# Editing a nanobody against a Shewanella isomerase

The target was 5-carboxymethyl-2-hydroxymuconate Delta-isomerase from Shewanella.

Target sequence: MPHVIIEYSQAVAQQVAEAELVKCAHQATEASGLFNPMAIKTRARAYEFFRLGAPEADDFVHITIRLLPGRTEEQKRALSQGVYDAIAAMVEASLSVEVLDLPLSYVKG

Starting nanobody, numbered sequentially along the chain: QVQLQESGGGLVQPGGSLRLSCAASGFISSIRAERWYRQAPGEEREFVAFIMVKYDVTNYADSVKGRFTISRDNGKNTLYLQMNSLKPEDTAVYFCVAIGLGRRKSWGQGTQVTVSS

Predicted starting complex, target first:
């Protein structure tokens, strides 16, 4: 049900193994209590080439959580904050987390 | 306002074992992750191991994988480093670090580990 999508600058892998980054985001999403744990799907993708507007920032991590509509704004803020806090403790990077309701339709098998 | 105190260092023969402890006090509810670092004389501080407080996540430097184990007793707010198969190159002052909200870091004073050949 929720898809947790991690995008990061490749050098973040020098700070923490990619599998642990995925595991942490997955467990933080589960800890929100908003989802059936068996429905959470988490993945990561590295970027070799990127540019950050802030000249001092070397790396980024950006997490998108896509979910079915129906959660309150308060629940979605708690979800994004919880995931942010977990990842912020792991890495030194420009970090952002967004939570997006699916806009149209969703089919799964 | 997190205070950290390391203990358990000492002199040990190559191949031996030590268990380091790091007791946390103060605003311990702010702690999100903990780390061990080490520093040999004339060297930069080196990452050793990392553990999350709430989540089942650990990470190790390649030089210590399979020999060192990081763990935490949440009831005692104490971080541990079990060091096995010690080598002379493990000789260093070992520091614990707590990482809180906003990536705030609190450092311990360090404990000496000496592995004599």

All structures and outcomes here were computed by a predictive model, and none has been tested experimentally.

## CDR2 and the base of CDR3

Following Met52Gln+Asp56Glu, predicted affinity fell sharply relative to the starting design. In CDR2, Met52 had rested on the target's Ala86 and Ala89, while Asp56 formed a salt bridge with target Lys23 and used its backbone to hydrogen-bond to Lys23 and Gln27. The variant could not be placed reliably. A polar amide against alanines or an overlong acid could each have been responsible.

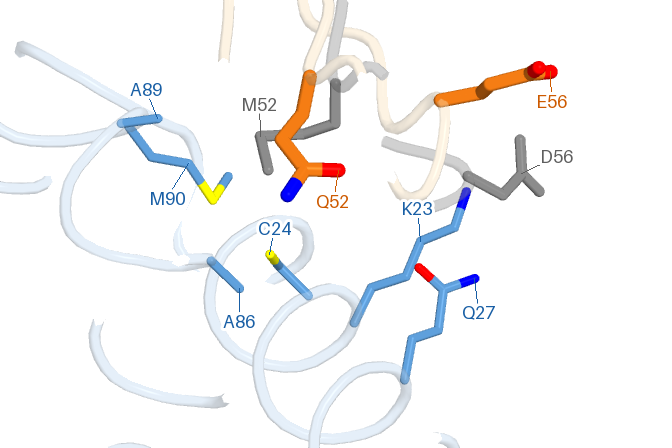
Met52Gln+Asp56Glu near target Lys23, Gln27, Ala86 and Ala89, with old side chains gray, new ones orange and target residues blue. Only one of the repeated predictions is pictured each time, with dashes for its possible hydrogen bonds; the discussion ignores those that don't recur across predictions.

Ile99Asn+Gly100Leu, in CDR3, raised predicted binding and became the working design. Ile99 had only grazed the target's Ala89, whereas Asn99 packed against it; position 100 made no lasting contact either way. Nearby, the binder's Arg35 gained a hydrogen bond to the Ala89 backbone, Met52 shifted from Ala89 to target Cys24 and Met90, and Arg103 lost its hydrogen bond to the target's Ala88 backbone. The gain may have reflected this resettling, and neither edit could be credited alone.

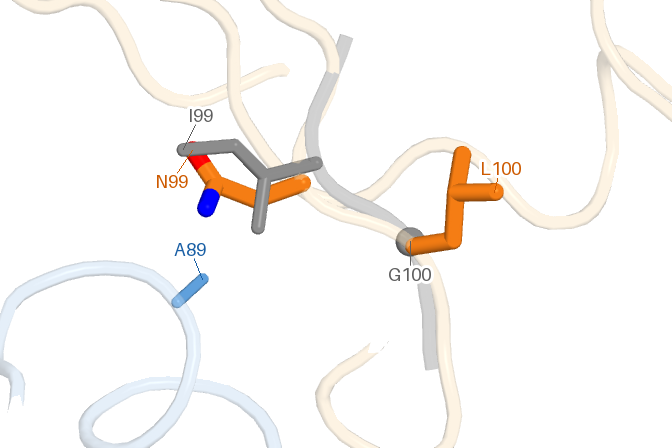
Ile99Asn+Gly100Leu beside target Ala89.

With Tyr55His, the nanobody was expected to bind much less strongly. Tyr55, in CDR2, had lain across the target's helical residues Gln27, Ala28 and Ala86, and the histidine variant had no dependable pose. Alanines leave room for a broad ring to lie close to a helix, and the smaller, more polar histidine probably covered that surface poorly.

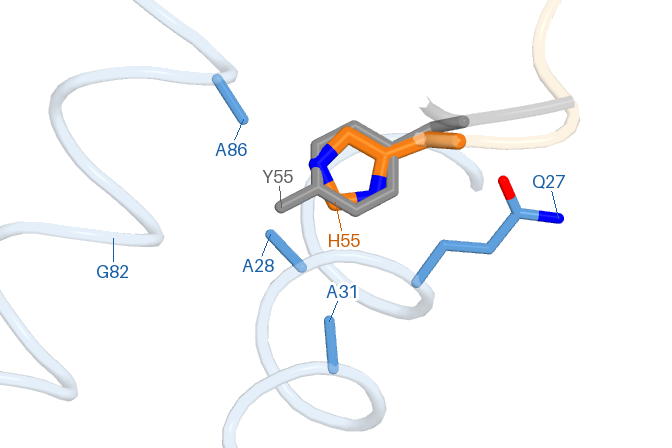
Tyr55His among target Gln27, Ala28, Ala31 and Ala86.

## Around the target's Ala88 and Ala89

The predicted consequence of Arg103Ser was greatly weakened binding. This CDR3 arginine had packed on target Ala88 and hydrogen-bonded to the backbone of Val91 and Ala93, in the loop after the helix. Serine merely brushed Ala88, and the binder's Leu101 also came off target Asp85. Arginine offers a long stem for packing and a tip that donates hydrogen bonds to backbone carbonyls, and serine was presumably too short for either job.

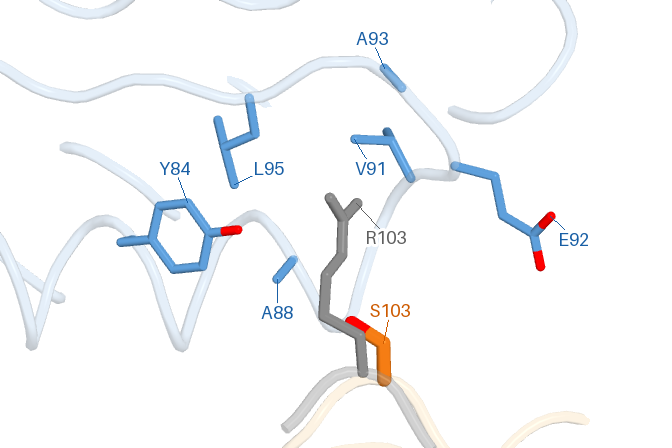
Arg103Ser near target Ala88, Val91 and Ala93.

Modelled binding after Ala33Gly+Met52Leu was far weaker, and no reliable pose emerged. Ala33, in CDR1, had hardly reached target Ala89, while Met52 had fitted against Cys24, Ala86 and Met90. Leucine is also hydrophobic, but its branched shape may have suited that space less well than flexible methionine. Glycine could equally have loosened CDR1.

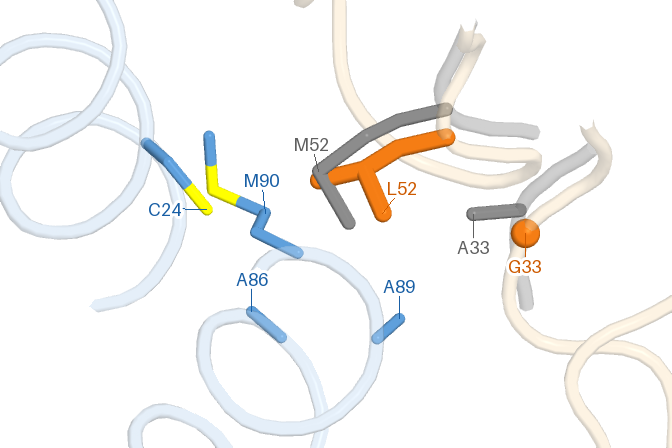
Ala33Gly+Met52Leu with target Cys24, Ala86, Ala89 and Met90.

Following Arg32Lys, predicted affinity stayed about level, and the working design was unchanged. Both side chains at this CDR1 position only skimmed target Ala89. The swap kept the positive charge, and there was apparently little interaction to lose.

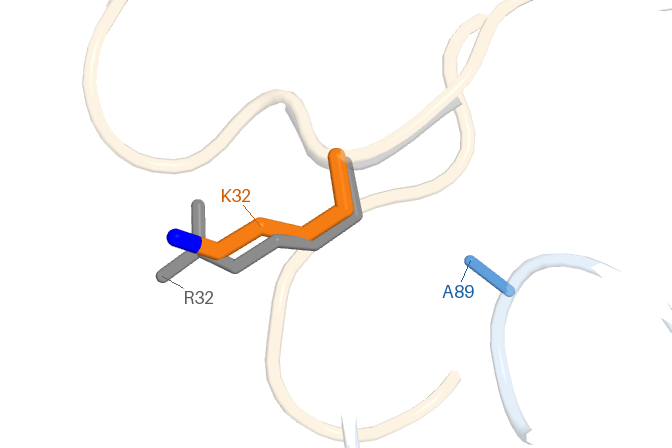
Arg32Lys beside target Ala89.

Arg35Met+Lys105Arg lowered predicted binding steeply and left the pose uncertain. Arg35, in CDR1, had hydrogen-bonded to the backbone of target Ala89 and Met90, and Lys105, in CDR3, had formed a salt bridge with target Glu92. Carbonyls at the end of a helix welcome a positively charged donor, which methionine cannot supply. That made Arg35Met the likelier culprit, although arginine at 105 might have kept the charge and still fitted badly.

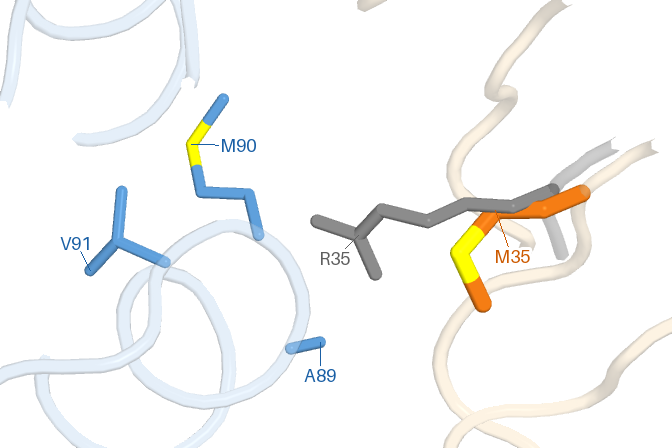
Arg35Met near target Ala89, Met90 and Val91.

Carrying Asn99Tyr+Arg103Leu, the binder was predicted to hold the target far less strongly and had no convincing placement. Leucine could not reproduce Arg103's hydrogen bonds to the target's Val91 and Ala93 backbone, a shortcoming it shared with serine. Tyrosine may also have crowded the spot where Asn99 had met target Ala89.

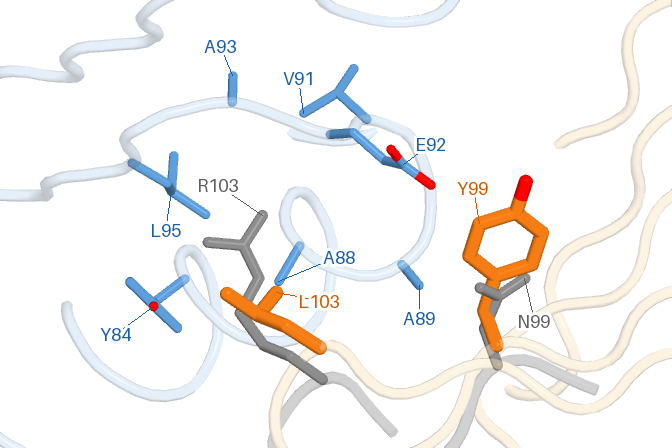
Asn99Tyr+Arg103Leu near target Ala88, Ala89, Val91 and Ala93.

## CDR2 and the neighboring loops

The computed consequence of Thr58Asn was essentially preserved binding, so the working design kept its threonine. Old and new residues alike made only glancing contact with target Glu20. One small polar side chain seemed as good as another at this edge of CDR2.

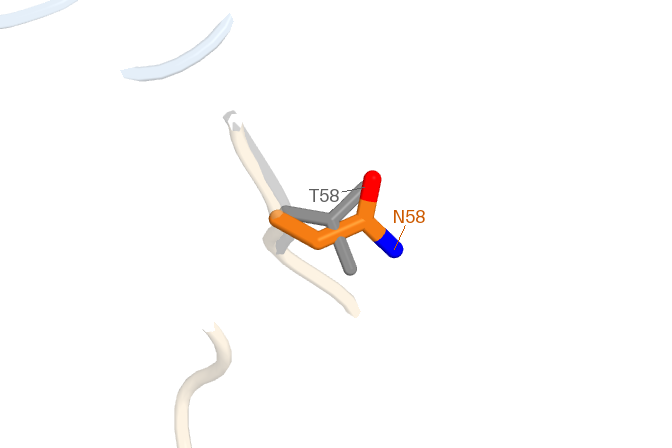
Thr58Asn, with no target residue close enough to be drawn.

Binding after Arg35Leu+Tyr55Gly was predicted to be much weaker, with no trustworthy pose. Leucine had no donor to replace Arg35's bonds to the target's Ala89 and Met90 backbone, and glycine removed the ring that had covered target Gln27, Ala28 and Ala86. Either loss might have been enough.

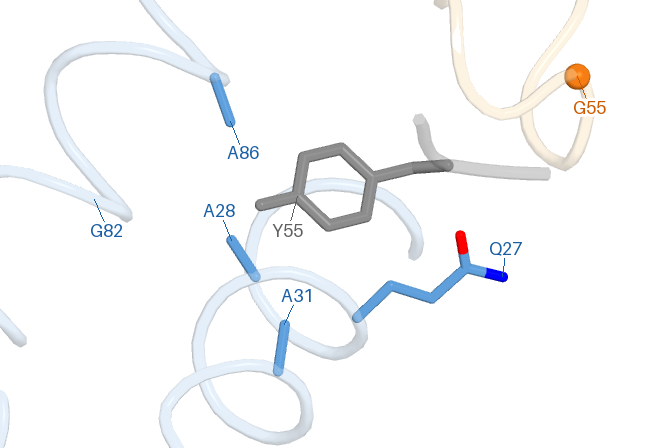
Tyr55Gly near target Gln27, Ala28 and Ala86, with the variant laid onto the earlier design's pose.

Following Ile28Thr+Asn99Thr, modelled affinity was roughly maintained, and the edits were not kept. Position 28, in CDR1, had no stable target contact before or after. Thr99 met target Ala89 more lightly than asparagine had, and the binder's Phe50 lost its packing there while Ala33 moved in. Arg103 also lost its bond to the target's Val91 backbone. The binder's residues around Ala89 seemed able to cover for one another.

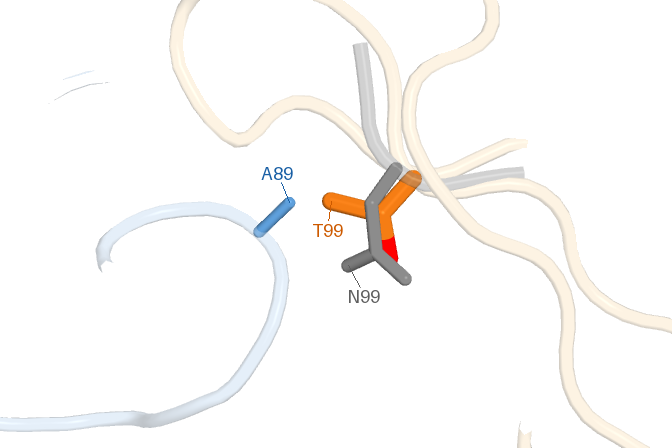
Asn99Thr beside target Ala89.

Tyr55Thr+Thr58Arg lowered predicted binding by a wide margin, and the nanobody sat in a different pose. Instead of covering target Gln27, Ala28 and Ala86, position 55 now packed on Ala89 and hydrogen-bonded to its backbone. Arg58 lost even the faint contact with target Glu20, despite their opposite charges. Alongside the histidine and glycine variants, this suggested that the large ring at 55 helped hold the original orientation.

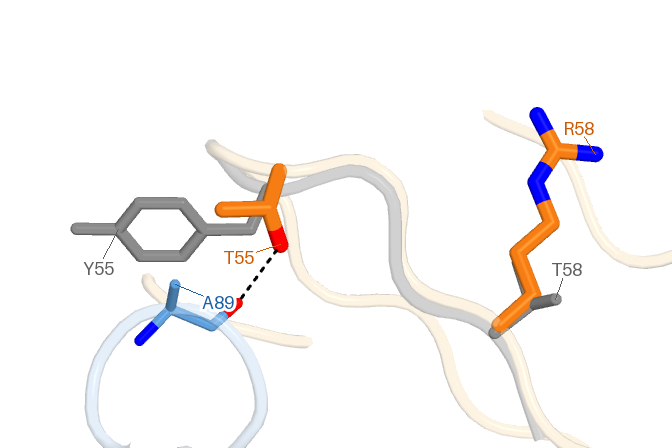
Tyr55Thr+Thr58Arg and target Ala89, with the old binder laid onto the new pose.

## The rim of the interface

Edited by Asn59Asp, the nanobody was expected to bind more strongly, and this variant became the working design. Asn59, in CDR2, had hydrogen-bonded to the target's Gln15 backbone and packed on Val16. Asp59 traded those contacts for a hydrogen bond to the backbone of Ala17. A carboxylate is a good acceptor for an exposed backbone NH, which plausibly made it the better partner for this target loop.

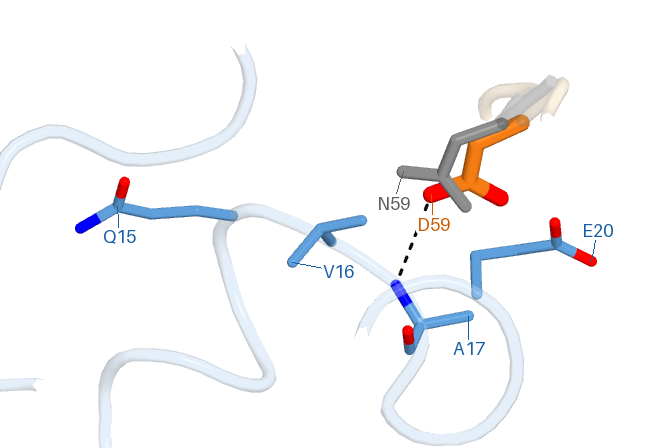
Asn59Asp near target Gln15, Val16, Ala17 and Glu20.

The predicted consequence of Arg32Ile+Lys54Asp was strengthened binding, and both edits joined the working design. Ile32 packed on target Ala89, which arginine and lysine had only skimmed. In CDR2, Asp54 gave up lysine's slight contact with target Ala31, and Met52 slipped off target Met90. A compact hydrophobic group against an alanine offered a reasonable explanation, but the pair also made the binder more negative, and the effects were not separated.

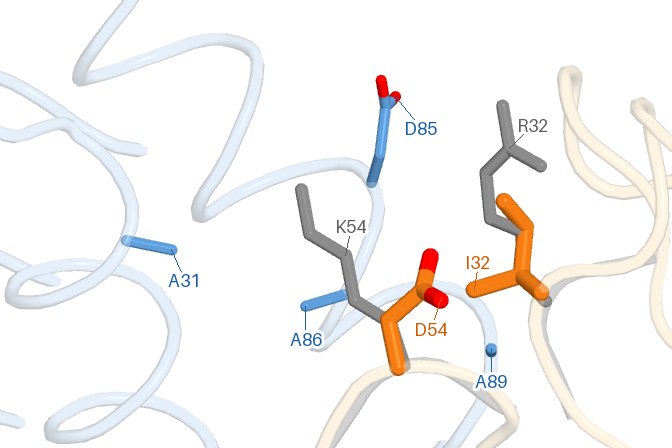
Arg32Ile+Lys54Asp near target Ala31, Asp85, Ala86 and Ala89.

## Charged side chains in the three loops

Computed binding after Lys105His was far weaker. Lys105 had paired with the target's Glu92, and with histidine the complex could not be modelled with confidence. Histidine is shorter and mostly uncharged at neutral pH, so it probably could not sustain the salt bridge. This lone edit pointed to a real dependence on position 105.

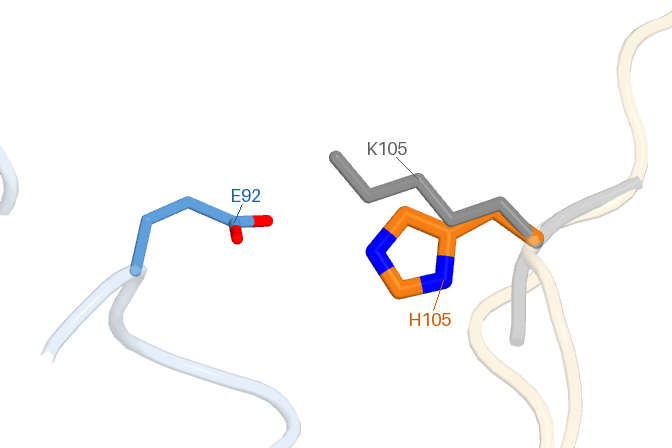
Lys105His and target Glu92, with the variant laid onto the earlier design's pose.

Following Arg35Pro+Asp56Arg, predicted affinity dropped heavily, and no reliable pose was found. Proline removed the donor that had reached the target's Ala89 and Met90 backbone, and it may have distorted the binder's own backbone. Arg56 put a positive charge where aspartate had paired with target Lys23. Both were plausible causes.

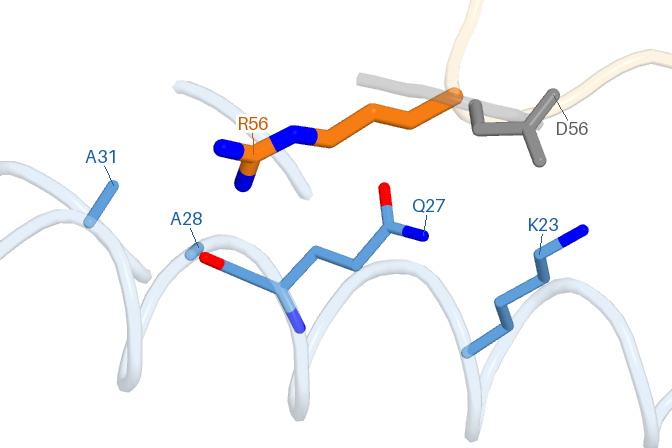
Asp56Arg near target Lys23 and Gln27, with the variant laid onto the earlier design's pose.

Thr58Ile+Arg104Glu kept predicted binding about steady and was not carried forward. Ile58 hydrogen-bonded to target Glu20 through its own backbone, while position 104, in CDR3, had no lasting contact with either charge. Met52 regained target Met90 and Arg103 added packing on target Tyr84, but Asp56 lost its salt bridge to target Lys23. The changes may have cancelled out, and that bridge appeared less than essential.

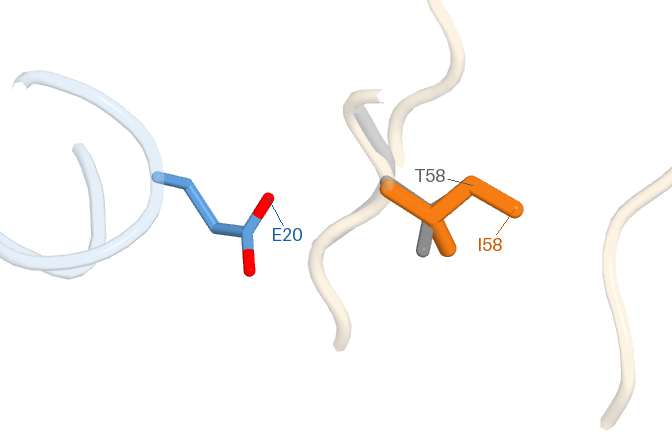
Thr58Ile beside target Glu20.

With Asn99Val+Arg103Gln, the nanobody was predicted to bind much less strongly. Val99 still packed on target Ala89, and Met52 gained contact there too. Gln103 kept the packing on target Ala88 but not arginine's hydrogen bonds to the Val91 and Ala93 backbone. Valine's share was unknown, but together with the serine and leucine variants, this suggested that position 103 needed to reach the loop as well as pack on the helix.

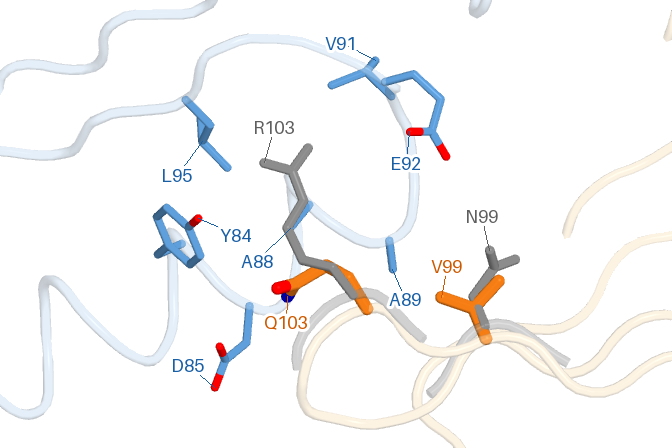
Asn99Val+Arg103Gln near target Ala88, Ala89 and Val91.

## The whole interface

The best design overall carried Arg32Ile+Lys54Asp+Asn59Asp+Ile99Asn+Gly100Leu. It was predicted to bind far better than the starting nanobody, and its interface was modelled with confidence.

Final sequence: QVQLQESGGGLVQPGGSLRLSCAASGFISSIIAERWYRQAPGEEREFVAFIMVDYDVTDYADSVKGRFTISRDNGKNTLYLQMNSLKPEDTAVYFCVANLLGRRKSWGQGTQVTVSS

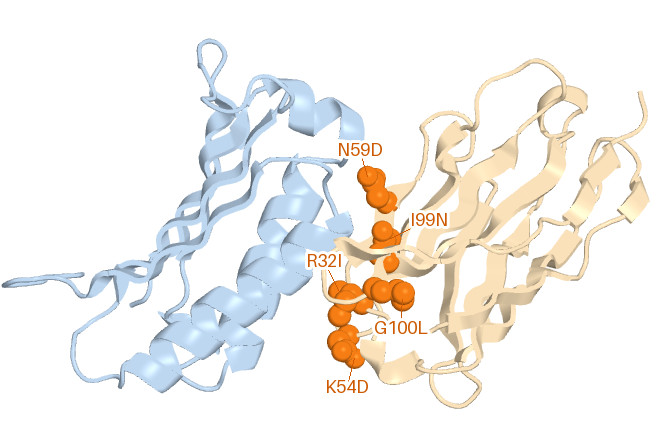
The whole final complex, with the target pale blue, the binder pale orange and the side chains that differ from the start as orange spheres.

The predictions favored close packing on the target's alanine-rich helices. That meant the binder's large Tyr55 ring over Gln27, Ala28 and Ala86, flexible Met52 against Cys24 and Ala86, and Ile32, Phe50 and Asn99 around Ala89. Val57 on target Glu20, Lys23 and Cys24, and Leu101 on Asp85, completed the packing, though these two and Phe50 were never varied.

Around that surface, the predictions favored charged side chains with the right reach: Arg103 for the target's Val91 and Ala93 backbone, Lys105 for Glu92, and Asp59 for the Ala17 backbone. Arg35 at the Ala89 and Met90 backbone and Asp56 beside Lys23 also looked worth keeping, although they, like Met52, were only changed in paired edits.

The binder's positions 28, 58 and 104 appeared more forgiving. The changes to avoid, on these predictions, were shrinking the ring at 55, replacing the arginines at 35 or 103 with shorter, neutral residues, and giving up the lysine that faced the target's Glu92.